Designing a nanobody against monothiol glutaredoxin-S5

A glutamine on an exposed strand marks the middle of this site on monothiol glutaredoxin-S5, a protein from flowering plants (Pentapetalae). A loop with two glycines leads into the strand, and helices flank it. Every effect on binding described here comes from a calculation on modelled structures, with nothing measured in the laboratory.

Target sequence: MENLQKMISEKSVVIFSKNSCCMSHTIKTLFLDFGVNPTIYELDEINIGREIEQALAQLGCSPTVPVVFIGGQLVGGANQVMSLHLNRSLVPMLKRAGALWL

Starting nanobody: QVQLVESGGGSVQPGESLRLSCQASGRSISLLTTAWYRQAPGKQRELVARIFDFGGTDYGDSAWGRFTISRDNTRNTVYLQMTSLNVEDTAVYYCNGQGRDEYDPHYVQFYWGRGTQVTVSS

The two are predicted to dock like this:
């Protein structure tokens, strides 16, 4: 849990993914279209990946990636990001997290 | 210390309504993003509804159209109004909170209640 909290606190947009997950590309492209470059951790490539998966499961994110955090707050997976985008809440969250300045 | 306490669960018949309450202590609810999750036996915990600290809401697939989340800052409480309940809504419902740590606001802290049982049976 402490490693997860550190990782999500240090960057404004953090995505946890795996190399086998194609949904992460879609979400990354959405952020790039806003001019936001998210920090992406590939859980199948990092030494603490299983520890992070266990911590994410404690937050109700099991079993799926991608998992997105904005400003340290859990947003969820691709569906939740798209929902926030469609209801016009995503840009305000990015601005509050310091990822956008418009 | 932040605590979340759920209430309002119980047994009802299909088609009936319930209102769940999540009362926060140790912190103003207006500083938290608060959500309801549920877990039925043998299933994964799933998001039901969420109200962000800024006031926006979103809903999980199972709740669409039947459930409404709301917040009362004067009572420091978040509500889940559930209508048209069916047997598939039987689960333990958990209140979840996210908010910046009061003493080190660099970190976001996550809080869980102990849950309240909702049972829908004929």
């Amino acid at each position: 849990m402490e490693n997860l909290q550190k990782m999500i606190s240090e960057k404004s947009v953090v995505i946890f993914s795996k190399n086998s997950c194609c949904m992460s590309h879609t979400i990354k492209t959405l952020f790039l279209d806003f001019g936001v470059n998210p920090t992406i951790y590939e859980l199948d490539e990092i030494n603490i990946g299983r520890e992070i998966e266990q911590a994410l499961a404690q937050l109700g994110c099991s079993p799926t990636v991608p998992v997105v955090f904005i400003g340290g707050q859990l947003v969820g997976g691709a569906n939740q990001v798209m929902s926030l985008h469609l209801n016009r809440s995503l840009v305000p969250m990015l601005k509050r997290a310091g990822a956008l300045w418009l | 210390q932040v605590q979340l306490v759920e209430s309002g669960g119980g047994s009802v018949q299909p088609g009936e309504s319930l209102r769940l309450s999540c009362q926060a202590s140790g912190r103003s609810i207006s500083l938290l993003t608060t959500a309801w999750y549920r877990q039925a036996p043998g299933k994964q915990r799933e998001l039901v509804a969420r109200i962000f600290d800024f006031g926006g809401t979103d809903y999980g697939d199972s709740a669409w159209g039947r459930f409404t989340i709301s917040r009362d800052n004067t009572r420091n409480t978040v509500y889940l109004q559930m209508t048209s309940l069916n047997v598939e809504d039987t689960a333990v419902y958990y209140c979840n909170g996210q908010g910046r740590d009061e003493y080190d606001p660099h970190y976001v802290q996550f809080y869980w209640g102990r849950g309240t049982q909702v049972t829908v049976s004929s």

Numbering runs sequentially along each chain, without an antibody scheme. All changes are in the binder, and each variant is compared with the parent, the best design so far.

Variant 1. The change is Q to N at position 98, in CDR3. The glutamine rests against target L74 and hydrogen-bonds to its backbone. Predicted binding is reduced. The shorter asparagine bonds to the backbones of target G72 and L74 but gives up the packing, while binder R50 loses part of its hold on the strand. Those losses may outweigh the added bond in this setting.

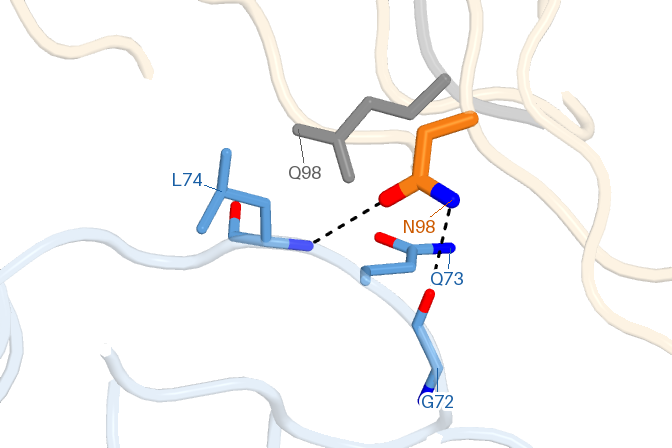
Q to N at position 98, with the old side chain gray, the new one orange, and target G72, Q73 and L74 blue. Throughout, dashed lines are the polar contacts of just the one model drawn; the text counts only contacts that most of the models share.

Variant 2. Q to S at position 98 replaces the same partner of target L74 with a small hydroxyl side chain. The result is a predicted loss. Serine only grazes target Q73, and is probably too short to reach the backbone that glutamine bonds to.

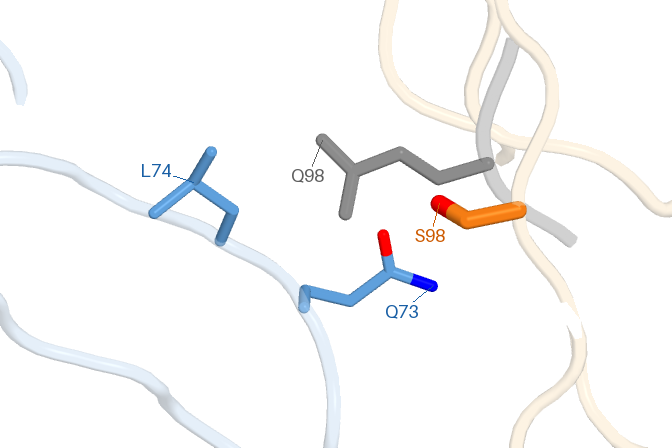
Q to S at position 98, beside target Q73 and L74.

Variant 3. Three changes come together: D to S at position 53 in CDR2, Q to N at position 98, and Q to Y at position 109 in CDR3. In the parent, D53 bonds to target Q73 and forms a salt bridge with target R96, Q98 holds target L74, and Q109 brushes target Q5. The variant is far less likely to bind, by the model. No reliable pose emerges, so the missing charge pair is only one possible cause.

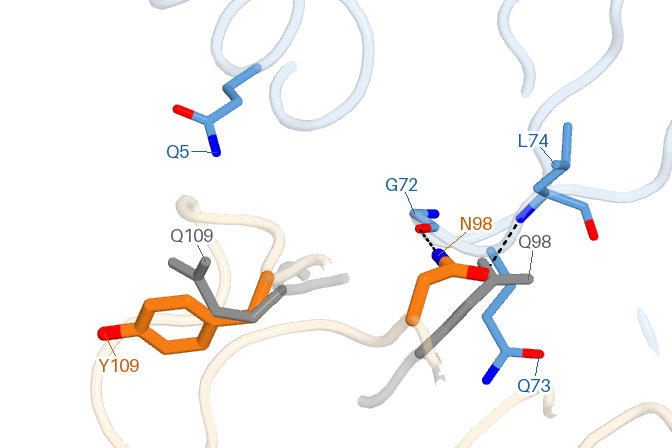
Q to N at position 98 and Q to Y at position 109, with target Q5, G72, Q73 and L74.

Variant 4. Q to R at position 98 puts a long, charged side chain where glutamine meets target L74. This is predicted to impair binding severely. The binder cannot be placed with confidence; arginine may simply be too large for the space beside the strand.

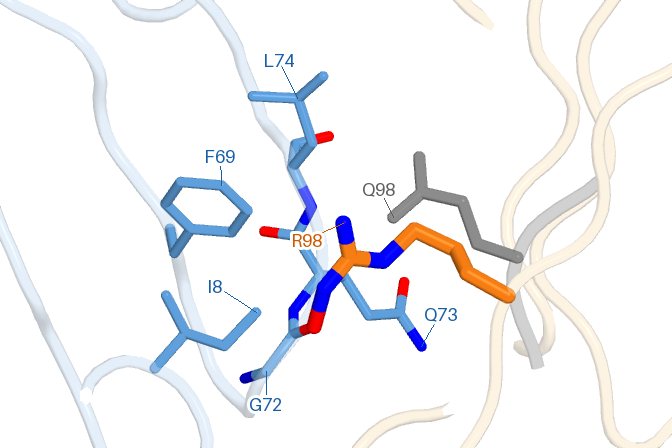
Q to R at position 98, among target I8, F69, G72, Q73 and L74.

Variant 5. The changes are D to S at position 53 and, in CDR3, H to S at position 106 and V to A at position 108. Binder D53 engages target Q73 and R96, and H106 lies against target S9. Binder V108 touches target G72 and bonds through its backbone to target Q5. Together the changes are predicted to weaken binding. The pose shifts: S53 keeps the hydrogen bond without the salt bridge, S106 hardly reaches the target, and A108 contacts target I8, S9 and G72. The lost charge pair could contribute, though it is not tested alone.

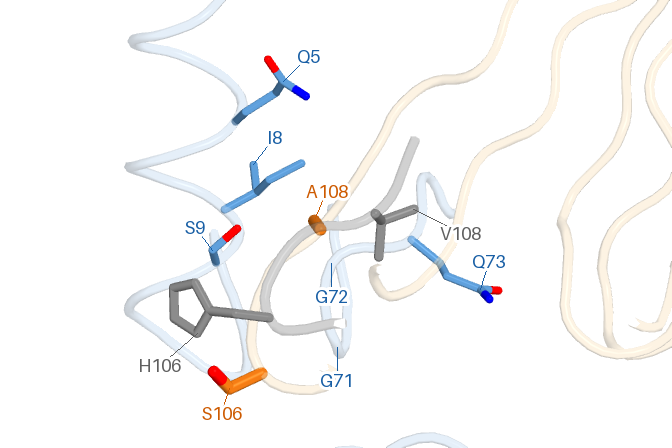
V to A at position 108 and H to S at position 106, near target Q5, I8, S9 and G72.

Variant 6. H to S at position 106 and V to A at position 108 now accompany Q to Y at position 109. The old histidine touches target S9, the valine target Q5 and G72, and the glutamine, faintly, target Q5. Predicted binding is reduced. The A108 backbone bonds to target S9, but S106 and Y109 make little contact, and binder Q98 stops packing against target L74. Since binder D53 is retained, these CDR3 changes appear to carry a cost of their own.

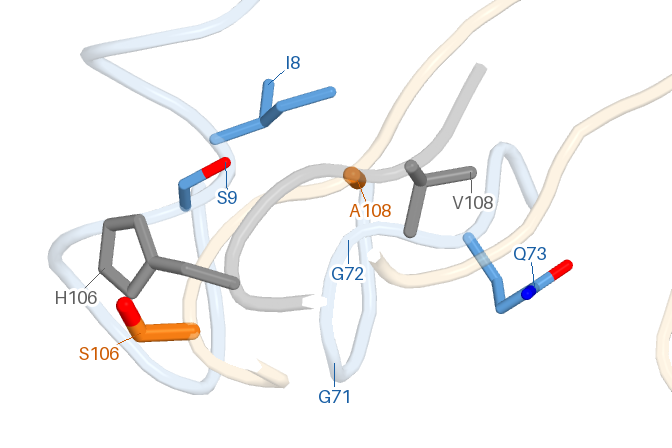
V to A at position 108 and H to S at position 106, with target I8, S9, G71 and G72.

Variant 7. This combines F to H at position 54, R to N at position 100 and Y to E at position 107. In CDR2, F54 covers target S89 and M93; in CDR3, R100 bonds to the backbone of target G71 and Y107 leans on target Q5 and S9. A large predicted loss follows, with no dependable pose. Exchanging two aromatic residues for more polar ones plausibly removes useful packing, but the three effects cannot be separated.

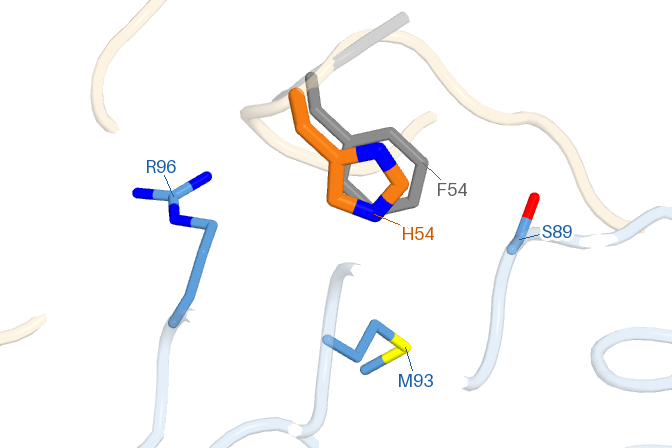
F to H at position 54, beside target S89, M93 and R96.

Variant 8. F to I at position 52 replaces a CDR2 ring that sits against target L84 and M93. Predicted binding is essentially unchanged. Isoleucine keeps the contact with target L84 and loses M93, while binder F54 picks up target P92. In this parent, a branched hydrophobic side chain apparently serves about as well as the ring. The parent keeps phenylalanine.

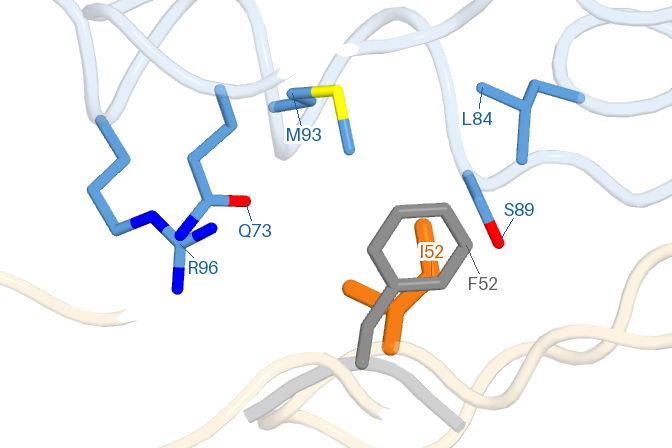
F to I at position 52, with target Q73, L84, S89, M93 and R96.

Variant 9. The changes are R to W at position 100, H to S at position 106 and Q to Y at position 109. The old residues respectively bond to the backbone of target G71, rest on target S9 and skim target Q5. By the model, this variant is less likely to bind. Its pose is too uncertain for contacts to explain why.

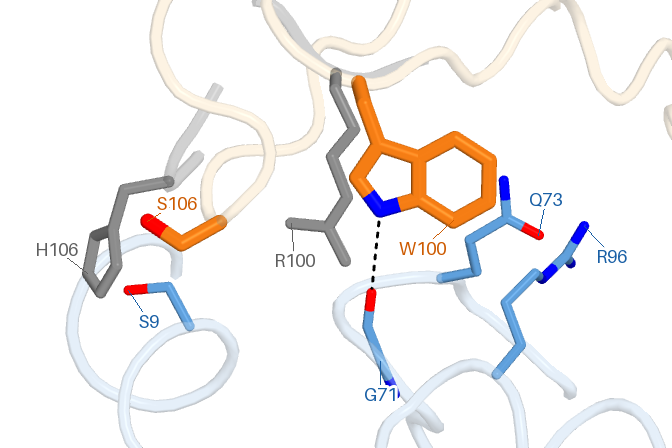
R to W at position 100 and H to S at position 106, with target S9, G71, Q73 and R96.

Variant 10. R to K at position 50 comes with D to G at position 53 and Y to F at position 107. Binder R50, in CDR2, bonds to the backbones of target L74 and V75, D53 pairs with target Q73 and R96, and Y107 touches target Q5 and S9. Predicted binding is sharply reduced, and no trustworthy pose remains. Lysine lacks arginine's broad array of hydrogen-bond donors and glycine cannot form a salt bridge, so two polar anchors may be weakened at once.

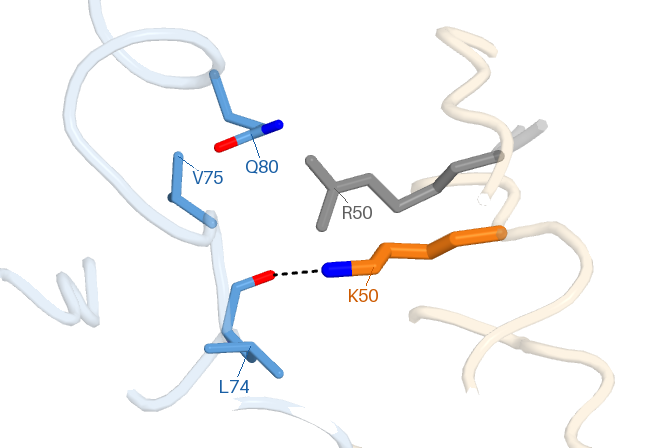
R to K at position 50, near target L74, V75 and Q80.

Variant 11. Here the changes are Q to N at position 98, H to Y at position 106 and V to A at position 108. In the parent, Q98 holds target L74, H106 meets target S9, and V108 contacts target Q5 and G72. The combination is predicted to strengthen binding and becomes the parent. N98 bonds to the backbones of target G72 and L74 and packs against target Q73. A108 nestles against target Q5 and I8, its backbone bonding to target Q5 and S9, while Y106 makes only glancing contact. N98 and A108 each appeared in earlier predicted losses, so they may work together, letting CDR3 fit both strand and helix. A role for Y106 cannot be excluded.

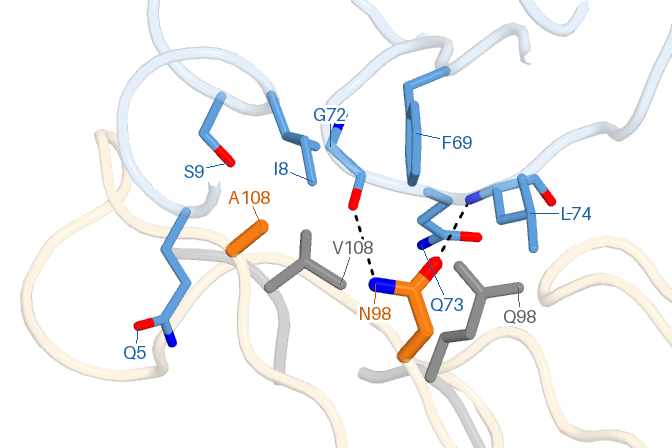
V to A at position 108 and Q to N at position 98, with target Q5, I8, S9, G72, Q73 and L74.

Variant 12. The change is R to W at position 100. In this parent, the arginine bonds to the backbones of target S9 and G71 and lies against the latter. The outcome is a predicted gain, and tryptophan is carried forward. Its ring covers target S9, G71 and G72, while binder Y37 gains a bond to target L59 and binder R50 regains one to target L74. Glycines leave the backbone exposed, which probably suits a flat ring. The same change accompanied a predicted loss in variant 9, so its neighbors seem to matter.

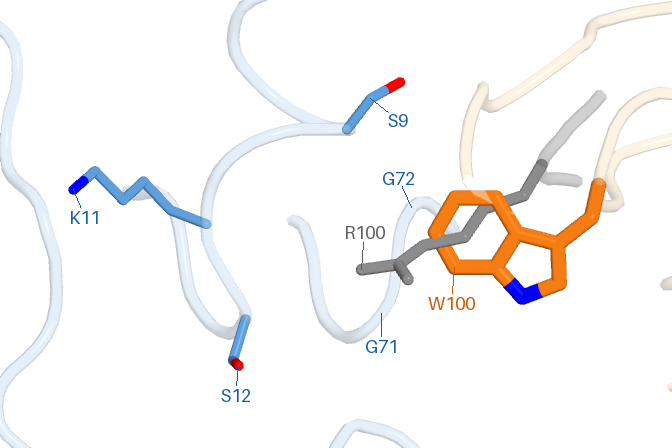
R to W at position 100, beside target S9, K11, S12, G71 and G72.

Variant 13. This variant has D to S at position 53, Y to S at position 106 and Q to E at position 109. Binder D53 pairs with target R96, Y106 grazes target S9, and Q109 now hydrogen-bonds to target Q5. The set is predicted to weaken binding greatly, and yields no convincing pose. Removing the salt bridge is again a candidate cause, as is the new charge at 109.

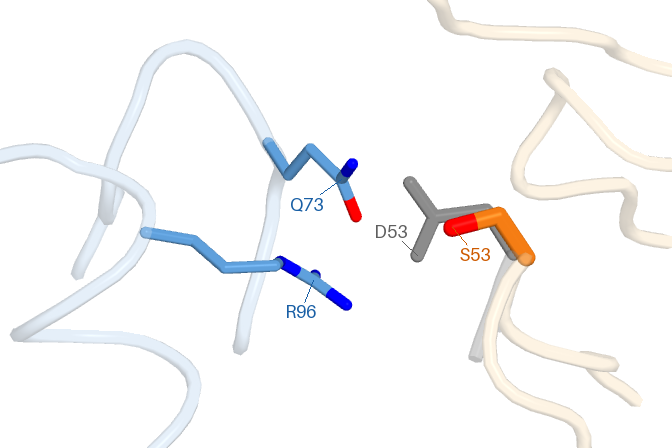
D to S at position 53, laid onto the parent's pose, with target Q73 and R96.

Variant 14. F to L at position 52 joins D to E at position 53 and Q to Y at position 109. The old residues contact target L84, R96 and Q5, respectively. The predicted loss is large. L52 touches target V75 and L84, and E53 keeps the salt bridge while adding a bond to target Q73. However, Y109 loses the bond to target Q5, and binder R50 loses both bonds to the strand. Preserving the charge pair seems insufficient when the surrounding bonds are disturbed.

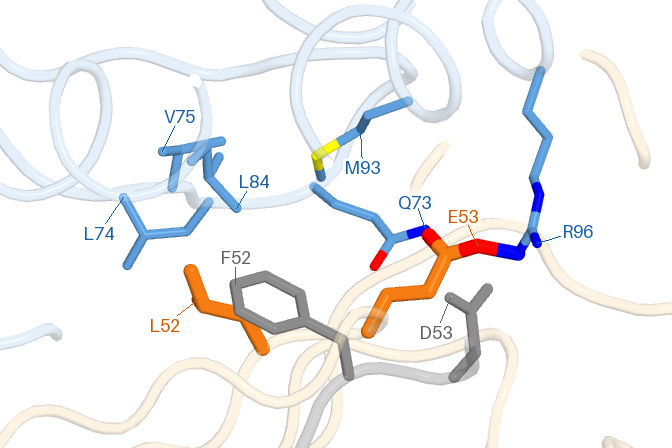
F to L at position 52 and D to E at position 53, with target Q73, V75, L84 and R96.

Variant 15. The changes are I to V at position 29 in CDR1, G to Y at position 56 in CDR2, and Y to S at position 106. Neither I29 nor G56 contacts the target consistently, and Y106 only brushes target S9. Predicted binding is improved, and all three pass into the parent. Y56 packs against target L84 and N87, whereas V29 makes no lasting contact and S106 remains marginal. The added aromatic packing is the likeliest explanation, although no variant isolates it.

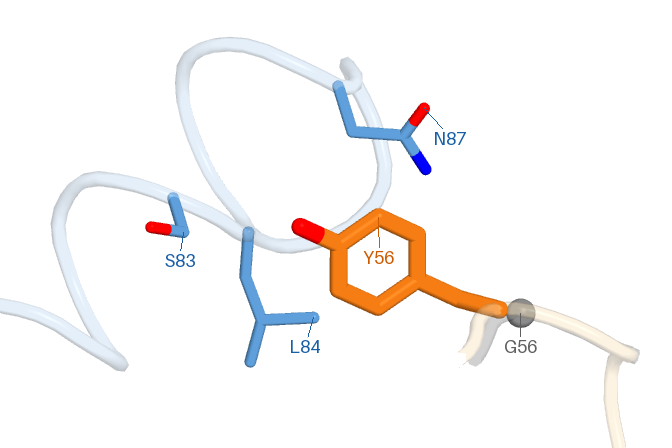
G to Y at position 56, beside target S83, L84 and N87.

Variant 16. F to L at position 52, on its own, replaces the ring resting on target L84. The variant is much less likely to bind, by the model. Leucine contacts target M93 instead, and binder R50 loses its bond to the backbone of target L74. Isoleucine was tolerated in an earlier parent, where both of those contacts survived. Side-chain shape and its effect on R50 may therefore matter more than hydrophobicity alone.

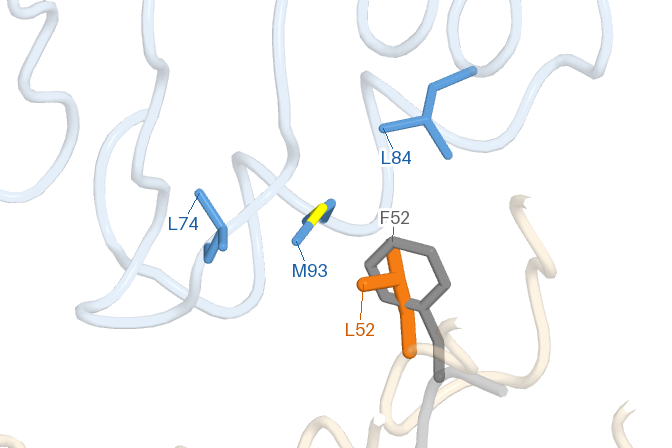
F to L at position 52, with target L74, L84 and M93.

Variant 17. All the changes lie in CDR2: F to V at position 52, D to Y at position 53 and Y to D at position 56. In the parent, F52 touches target L84, D53 pairs with target R96, and Y56 covers target L84 and N87. They are predicted to impair binding heavily. V52 scarcely reaches the target, Y53 packs against target Q73, M93 and R96 without a salt bridge, and D56 retains only target L84. Binder R50 again loses both strand bonds, which suggests that the new packing cannot replace the polar anchors.

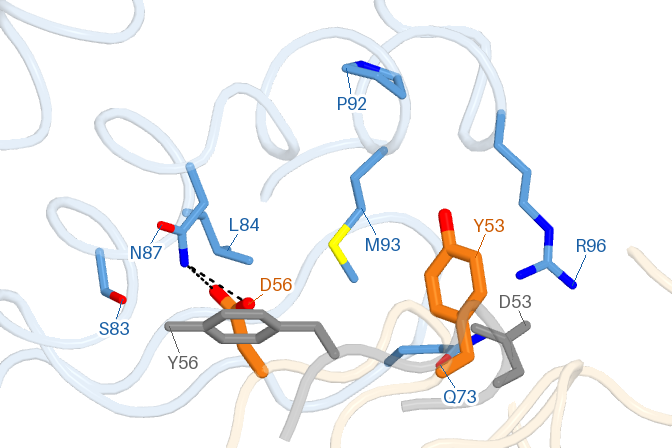
Y to D at position 56 and D to Y at position 53, with target Q73, L84, N87, M93 and R96.

The best design overall is variant 15, which by the model is far more likely to bind than the starting nanobody. It differs from the start in carrying V29, Y56, N98, W100, S106 and A108.

Final sequence: QVQLVESGGGSVQPGESLRLSCQASGRSVSLLTTAWYRQAPGKQRELVARIFDFGYTDYGDSAWGRFTISRDNTRNTVYLQMTSLNVEDTAVYYCNGNGWDEYDPSYAQFYWGRGTQVTVSS

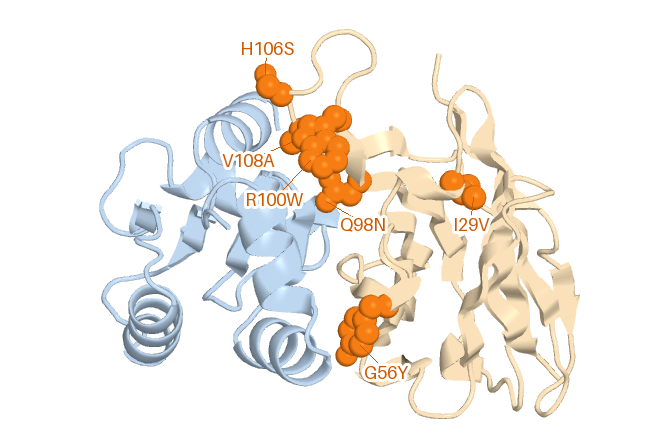
The final complex, with the target pale blue, the binder pale orange and the side chains that differ from the start as orange spheres.

The predictions favor a binder that hydrogen-bonds to the target's exposed backbone from G72 to V75. Arginine at binder position 50 and an amide at 98 do this, with asparagine favored only in the combination that also brings alanine to 108. That small residue sits against the target helix bearing Q5, I8 and S9, alongside binder Y107, Q109 and F110. With these in place, the model prefers a flat tryptophan at 100 over the target's glycine loop.

On the other flank, the predictions favor aromatic side chains at binder positions 52, 54 and 56 against the surface around target L84, N87 and M93. They also favor keeping aspartate at 53 opposite target R96. Every variant replacing binder D53 or Q109 is a predicted loss, although each carries other changes too. The model argues against serine or arginine at 98, leucine at 52, and CDR2 changes that pull R50 away from the target's strand.